# Nanobody variants against a Basidiomycota peptidylprolyl isomerase

Target, a peptidylprolyl isomerase from Basidiomycota: MAKPGNRVSMRYVGKLQNGSVFDSNTKGRPFSFRLGKGEVIKGWDEGVKGMQVGSERRLTCPPHLAYGKTKLPGIPANSTLIFDVKLLEIK

Starting nanobody, numbered sequentially: EVQLVESGGGVVQPGGSLRLSCVASRISVSGRRMAWYRQTPGNQRDWLATIYSEDSINYADSVKGRFTVSRDNAKNTVYLQMNSLRPEDTALYYCRDLMSRYWGQGTLVTVSS

Predicted structure:
Amino acid sequence: MAKPGNRVSMRYVGKLQNGSVFDSNTKGRPFSFRLGKGEVIKGWDEGVKGMQVGSERRLTCPPHLAYGKTKLPGIPANSTLIFDVKLLEIK
Amino acid sequence: EVQLVESGGGVVQPGGSLRLSCVASRISVSGRRMAWYRQTPGNQRDWLATIYSEDSINYADSVKGRFTVSRDNAKNTVYLQMNSLRPEDTALYYCRDLMSRYWGQGTLVTVSS
């Protein structure tokens, strides 16, 4: 299961609450990062912990676990973000 | 301790070209949603372009057709190729990691005759 310090490889689809997709990784090279080290938003560092390889989760990230009041391309300020994630590998 | 370091800024004449680099440490740029911004004194940072996880790219209208984003995963670097530069492109240019909240320190581009 995924623990802080592990390098994990993931698939994901990121959506606004209204269902609009703002980013995804569903084919090709998986997205990889080191868990629990601030390489991703807080909602991911907390929500990926404990996943088993091959499992899927839906992460609902309120603004304080995502980007807060900051507006980003495709993401309004104060957005709650929804991620469907799949853990492919733990290294 | 994630760091983004921009470079490649300088002084260039109108119509000229520059390529900016954003080198990352402690993270891989591969598959990361990343963006370029610029800032003139007294103004907010203006969004220029975003490269997405699957390598699609969106550009602001003000730079579309003149600026190109790419990445080189082997060098852990995201590039901004700037062509047909104009005086209004004079600014401090930043890269930003959109998977986290990290910014670079900026590199200055001055377009003047």
């Amino acid at each position: 299961m995924a623990k802080p310090g592990n390098r994990v490889s993931m698939r994901y689809v990121g959506k606004l609450q209204n269902g609009s997709v703002f980013d995804s990784n569903t084919k090709g090279r998986p997205f990889s990062f080191r868990l629990g080290k601030g390489e991703v938003i807080k909602g991911w560092d907390e929500g990926v912990k404990g996943m088993q390889v091959g499992s899927e989760r839906r992460l609902t990230c309120p603004p304080h676990l995502a980007y807060g009041k900051t507006k980003l391309p495709g993401i309004p300020a104060n957005s709650t973000l929804i991620f469907d994630v799949k853990l492919l590998e733990i290294k | 301790e994630v760091q983004l370091v921009e470079s490649g800024g300088g002084v260039v004449q109108p119509g000229g070209s520059l390529r900016l680099s954003c080198v990352a440490s402690r993270i891989s740029v591969s598959g990361r949603r990343m963006a370029w911004y610029r800032q003139t004194p007294g103004n907010q940072r203006d969004w220029l372009a975003t490269i997405y996880s699957e390598d699609s790219i969106n550009y602001a209208d003000s730079v579309k057709g003149r600026f190109t984003v790419s990445r080189d995963n082997a060098k852990n670097t995201v590039y901004l190729q700037m062509n047909s530069l104009r005086p209004e492109d004079t600014a401090l240019y930043y890269c930003r990691d959109l998977m986290s909240r990290y910014w670079g320190q900026g590199t200055l581009v001055t377009v003047s005759s």

Nothing here rests on binding measurements; all structures and effects are predictions.

1. With aspartate in place of Glu54 (CDR2) and isoleucine in place of Leu98 (CDR3), the binder was predicted to bind far less strongly than its parent, the starting design, and had no reliable pose. Glu54 had hydrogen-bonded to the target's loop at Thr26 and Lys27, which the shorter aspartate may not reach. Leu98 had rested on target Leu72 and bonded through its backbone to Tyr67, an arrangement that isoleucine's earlier branching could disturb.

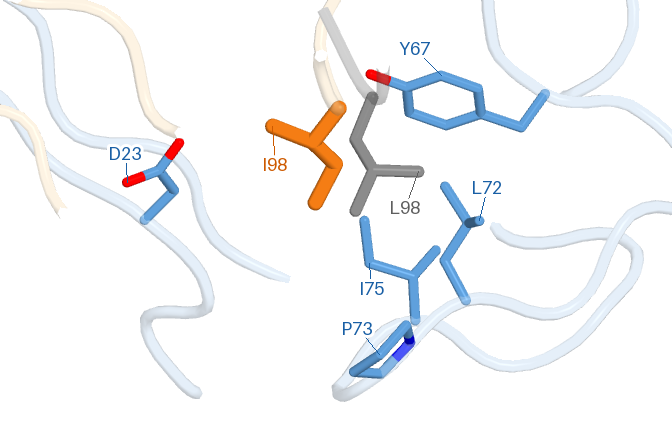
Isoleucine in place of Leu98 near target Tyr67, Leu72 and Pro73, with the old side chain gray, the new one orange and target residues blue. The close-ups each come from a single predicted structure, whose polar contacts are dashed; some don't hold up in repeat predictions, and the text doesn't count them.

2. Once glutamine was introduced in place of Arg32 (CDR1) and glutamate in place of Tyr102 (CDR3), the model gave a much weaker binder that it could not confidently place. Arg32 had lain against target Phe31 and hydrogen-bonded to the backbone of Glu39, while Tyr102 only grazed target Gly38. Removing a positive charge and adding a negative one near the acidic Glu39 may have been unfavorable.

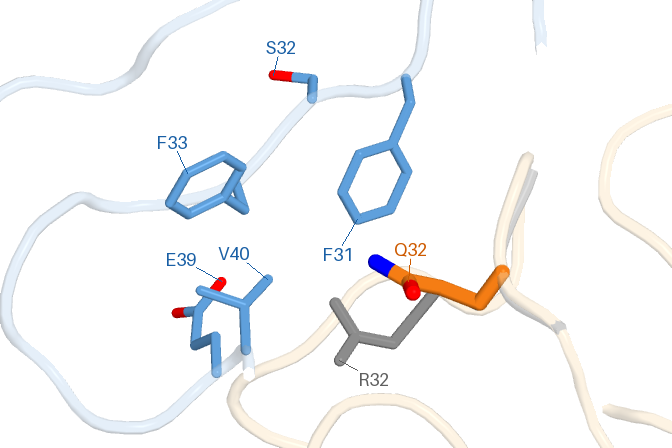
Glutamine in place of Arg32, overlaid on the parent's pose, near target Phe31 and Glu39.

3. Arginine in place of Tyr52 and threonine in place of Ser53, both in CDR2, brought a large predicted loss in complex formation and left the pose uncertain. Tyr52 had packed against target Asp23. Ser53 had hydrogen-bonded to target Tyr12 and Asn25, and through its backbone to Asp23. Threonine keeps the hydroxyl, but its methyl group may crowd this site, and arginine lacks tyrosine's rigid ring.

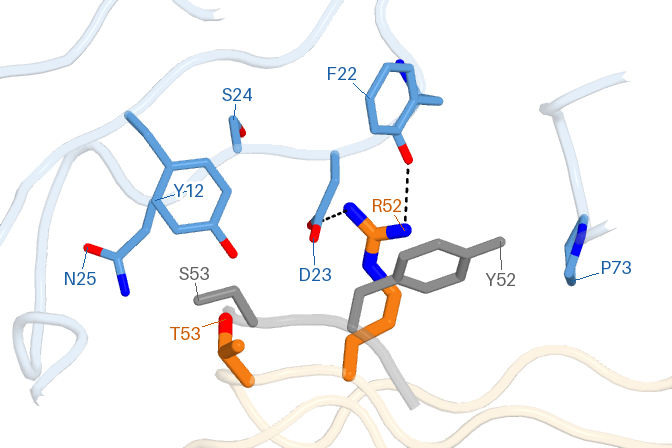
Arginine in place of Tyr52 and threonine in place of Ser53, near target Tyr12, Asp23 and Asn25.

4. When edited to carry histidine in place of Ser53 and phenylalanine in place of Arg101 (CDR3), the binder was expected to bind much less strongly, with no dependable docking. Histidine may be too bulky to repeat serine's bonds to target Tyr12 and Asn25. Arg101 had packed against target Tyr67, which an aromatic ring could also do, though the two swaps could not be judged separately.

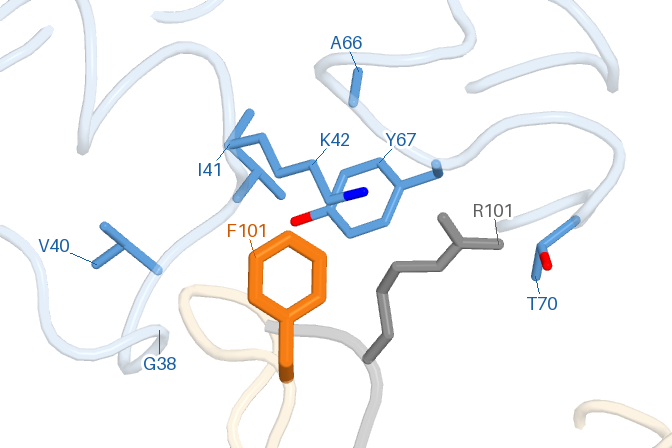
Phenylalanine in place of Arg101, near target Ile41, Ala66 and Tyr67.

5. Once tyrosine stood in place of Ser53 and glutamine in place of Asp97 (CDR3), the variant became a far weaker binder in the prediction, its position unresolved. Tyrosine carries its hydroxyl much farther from the backbone, probably too far for serine's partners on the target. Asp97 had only brushed target Glu39, although it could have helped shape CDR3.

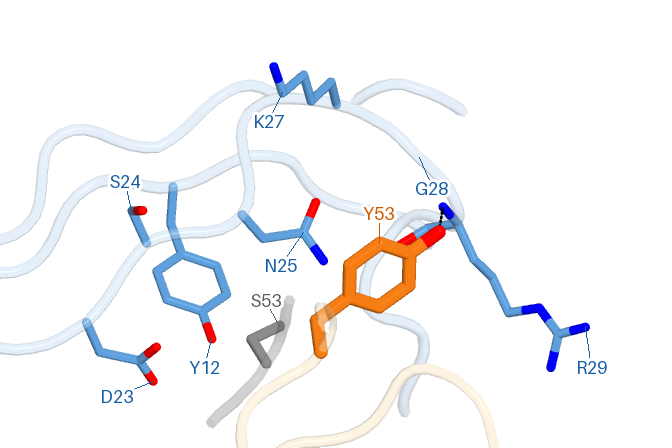
Tyrosine in place of Ser53, near target Tyr12, Asp23 and Asn25.

6. For phenylalanine in place of Tyr52 with threonine in place of Ser53, the computed consequence was a steep loss of binding and no trustworthy pose. Keeping a ring to lie against target Asp23 therefore did not rescue the threonine variant. That fitted a cramped site at binder position 53, but the missing tyrosine hydroxyl could also have mattered.

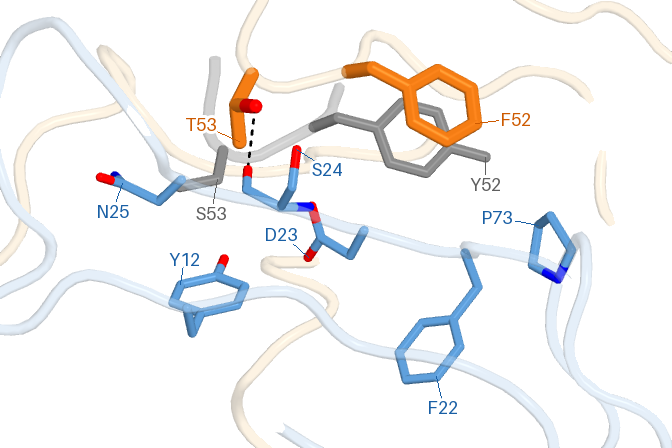
Phenylalanine in place of Tyr52 and threonine in place of Ser53, near target Tyr12, Asp23 and Asn25.

7. Given glycine in place of Arg33 (CDR1) and glutamate in place of Ser100 (CDR3), the binder was predicted to hold the target far less strongly and could not be docked with confidence. Arg33 had packed on target Phe22 and Asp23, formed a salt bridge with Asp23 and hydrogen-bonded to Tyr67. Glycine has no side chain to do any of this. Ser100 had sat against target Val40, a greasy neighbor likely to suit glutamate poorly.

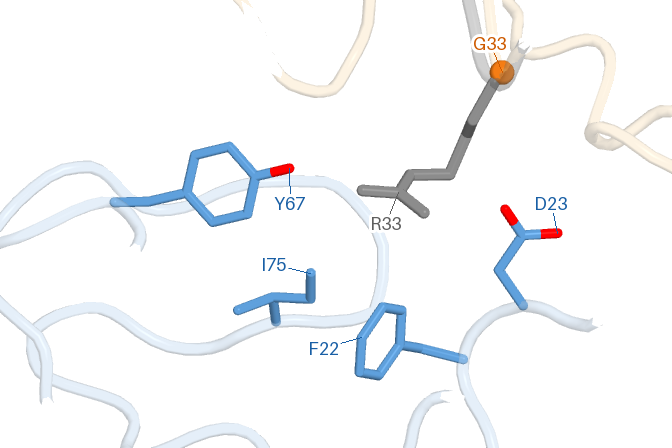
Glycine in place of Arg33, overlaid on the parent's pose, near target Phe22, Asp23 and Tyr67.

8. Once isoleucine was put in place of Arg33 and lysine in place of Ser100, the modelled binder became much weaker and lacked a convincing pose. Isoleucine offers packing surface but cannot pair with target Asp23 or hydrogen-bond to Tyr67. Lysine, like glutamate before it, may have been too long and too charged for the space beside target Val40.

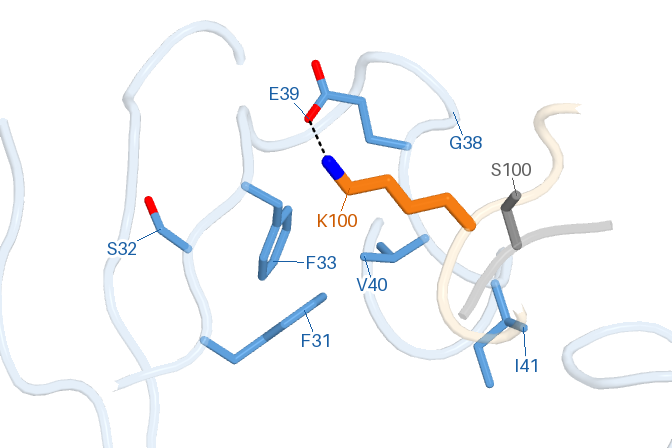
Lysine in place of Ser100, near target Glu39, Val40 and Ile41.

9. Lysine in place of Arg26 (CDR1) and tryptophan in place of Arg101 yielded a predicted gain in complex formation, and this variant replaced the starting design as the parent. Binder residue 26 only skimmed target Glu39, before and after. Trp101 traded arginine's contact with target Tyr67 for packing on Ile41 and a hydrogen bond to the backbone of Ala66. An indole suits such a mix of nonpolar surface and backbone carbonyl, making it the likelier, though unproven, source of the gain.

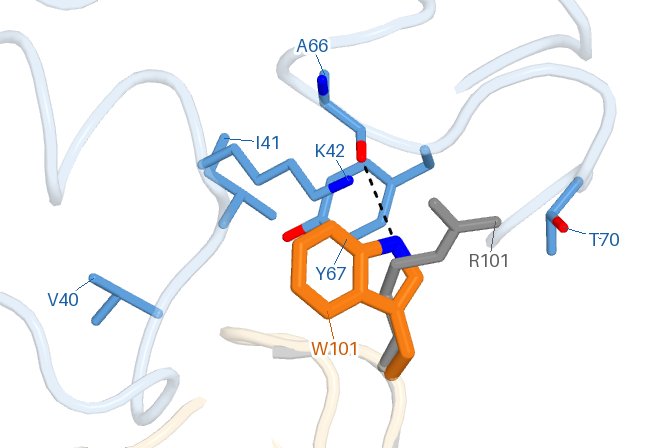
Tryptophan in place of Arg101, near target Ile41, Ala66 and Tyr67.

10. Edited to have asparagine in place of Lys26 and phenylalanine in place of Trp101, the binder was predicted to bind more strongly, and both swaps were carried forward as the new parent. Asn26 still hardly met target Glu39. Phe101 gave up tryptophan's contacts and packed on target Tyr67, ring against ring. Elsewhere, binder Ser30 lost its hydrogen bond to target Arg29, and binder Ser100 loosened from Val40, so the contacts did not readily explain the gain. The result did point to His53 as the likelier problem in variant 4.

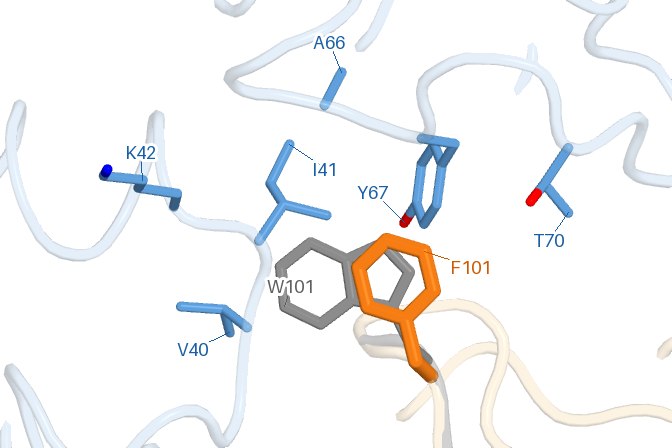
Phenylalanine in place of Trp101, near target Ile41, Ala66 and Tyr67.

11. Once aspartate was introduced in place of Thr50 (CDR2) and phenylalanine in place of Met99 (CDR3), predicted binding became far weaker than the parent's, with the pose in doubt. Met99 had nestled against target Tyr12 and Phe31 while its backbone hydrogen-bonded to that of Ile41. A rigid ring may not fit where flexible methionine did. Aspartate also put a charge where Thr50 had lightly touched the nonpolar target Pro73.

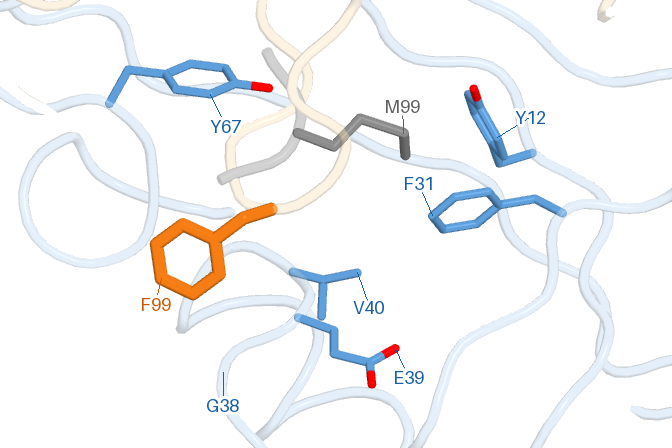
Phenylalanine in place of Met99, near target Tyr12, Phe31 and Val40.

12. Arginine in place of both Ser53 and Ser100 meant a heavy computed loss in complex formation, and no clear pose emerged. Ser53 had kept its bonds to target Tyr12, Asn25 and Asp23, whereas Ser100 lay loosely by target Gly38, Glu39, Val40 and Tyr67. Even with acidic residues near both sites, arginine was probably too large for at least one.

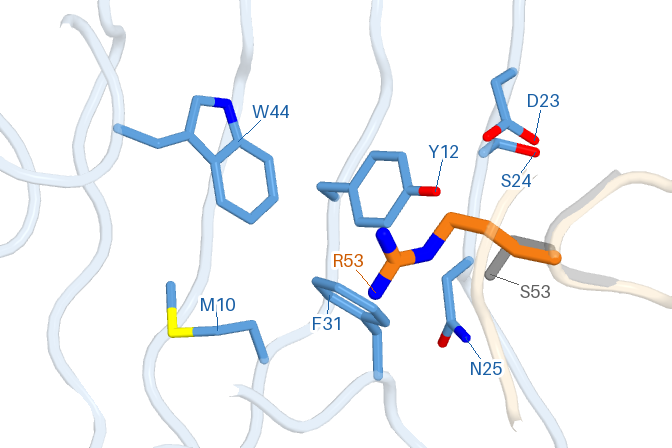
Arginine in place of Ser53, overlaid on the parent's pose, near target Tyr12, Asp23 and Asn25.

13. With phenylalanine in place of both Tyr52 and Tyr102, the binder was expected to bind far less strongly, and its placement was unreliable. Only the hydroxyls were removed. In this parent Tyr102 hydrogen-bonded to the backbone of target Gly38, a bond that may have depended on its hydroxyl. Tyr52 had only packed on target Asp23, but a polar tip may suit that acidic neighbor.

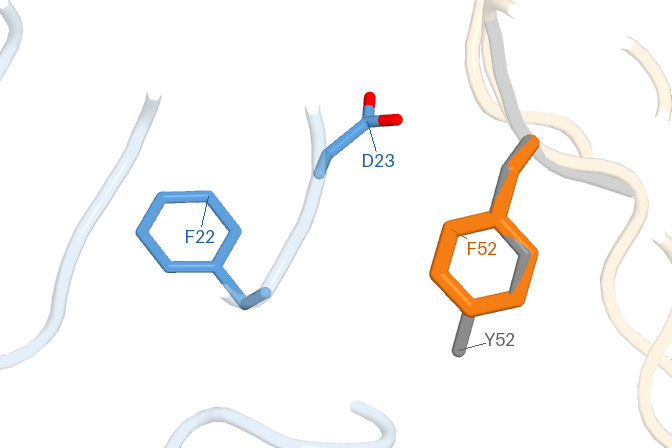
Phenylalanine in place of Tyr52, overlaid on the parent's pose, near target Phe22 and Asp23.

14. Once threonine went in place of Ser53 and leucine in place of Met99, the model showed a much weaker binder without a settled pose. Both swaps add a branch beside target Tyr12, which the serine had hydrogen-bonded and the methionine had packed against. Either could have crowded it, and leucine may also lack methionine's reach toward target Phe31.

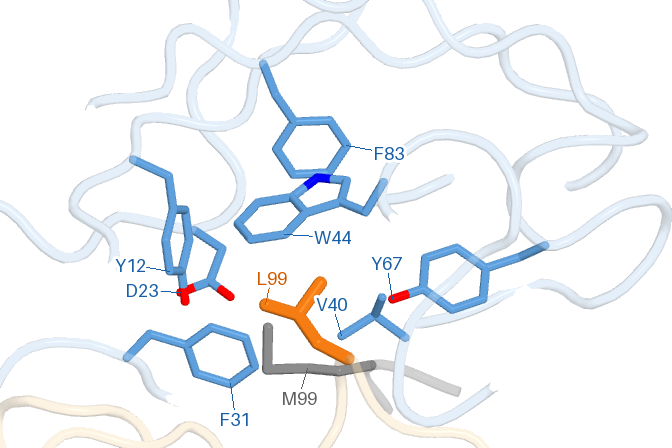
Leucine in place of Met99, near target Tyr12, Phe31 and Trp44.

15. For leucine in place of Ile27 (CDR1) and alanine in place of Leu98, the predicted effect was a large loss of binding, with no credible docking. Ile27 had leaned on target Glu39, and leucine would alter the shape of that contact. Leu98 packed on target Pro73 in this parent. Alanine could keep the backbone bond to target Tyr67 but would probably leave the proline uncovered.

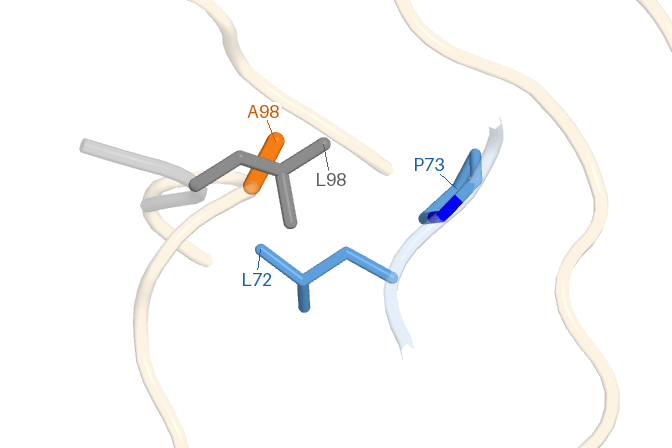
Alanine in place of Leu98, overlaid on the parent's pose, near target Leu72 and Pro73.

16. Carrying glycine in place of Ser30 (CDR1) and glutamate in place of Asp97, the binder was predicted to bind much less strongly and had no secure pose. Ser30 had only glancing contact with target Arg29 and Phe31, as did Asp97 with target Glu39, so lost contacts did not explain the drop. Glycine may have loosened CDR1, or glutamate may have brought its charge closer to Glu39.

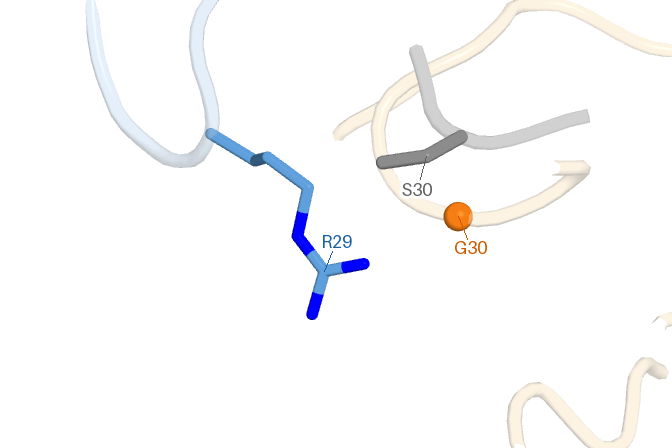
Glycine in place of Ser30, near target Arg29.

17. Once phenylalanine was introduced in place of Arg32 and tyrosine in place of Arg96 (CDR3), the variant was computed to be a far weaker binder, of uncertain pose. Phenylalanine might pack on target Phe31 but cannot supply arginine's hydrogen bond to the Glu39 backbone. Arg96 had merely skirted target Thr70, Lys71 and Leu72, though replacing it might have reshaped CDR3.

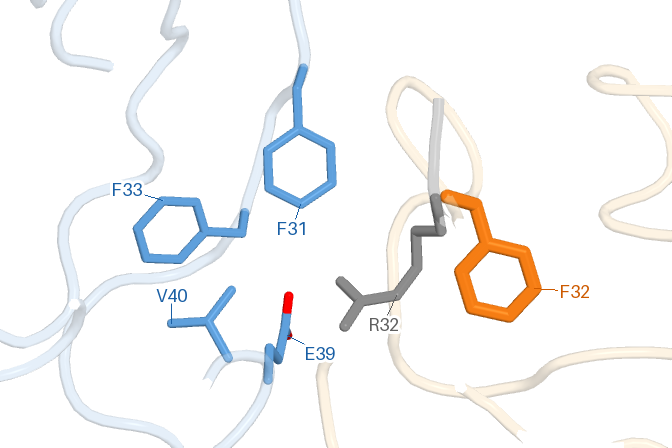
Phenylalanine in place of Arg32, overlaid on the parent's pose, near target Phe31 and Glu39.

Variant 10 was the best overall, differing from the start by asparagine in place of Arg26 and phenylalanine in place of Arg101. It was predicted to bind far more strongly than the starting design, with a confidently modelled interface.

Final nanobody: EVQLVESGGGVVQPGGSLRLSCVASNISVSGRRMAWYRQTPGNQRDWLATIYSEDSINYADSVKGRFTVSRDNAKNTVYLQMNSLRPEDTALYYCRDLMSFYWGQGTLVTVSS

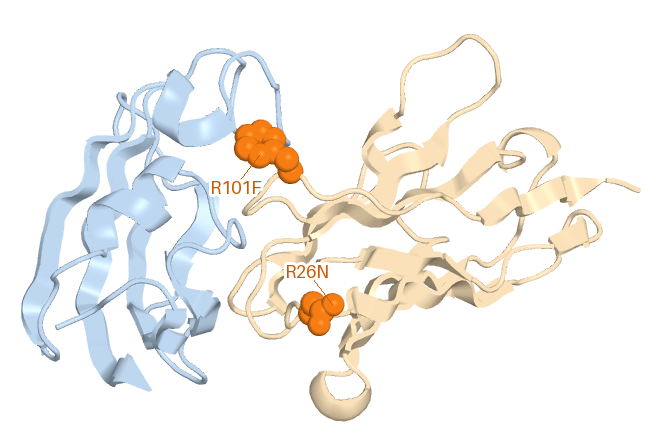
The whole final complex, with the target pale blue, the binder pale orange and side chains differing from the start as orange spheres.

Because swaps always came in pairs, the preferences at single positions remain inferences. In CDR1, the predictions favored long, positively charged side chains: Arg32 for target Phe31 and the Glu39 backbone, and Arg33 for target Asp23 and Tyr67. In CDR2, they favored Tyr52 against target Asp23, a small hydroxyl-bearing Ser53 between target Tyr12 and Asn25, and Glu54 reaching target Thr26 and Lys27. In CDR3, they favored nonpolar Leu98 on target Pro73, flexible Met99 against target Tyr12 and Phe31, and Tyr102 bonding to target Gly38. Binder Ile27 on target Glu39 and the untested framework Trp47 on target Pro73 completed the interface.

Both predicted gains came with an aromatic residue at binder position 101, the best design setting phenylalanine against target Tyr67, while position 26 tolerated change. The predictions argued against enlarging Ser53, putting long charged residues at position 100, removing the arginines at 32 and 33, or exchanging Leu98 and Met99 even for similar residues. They also favored keeping Ser30 and Asp97, despite their light contact with the target.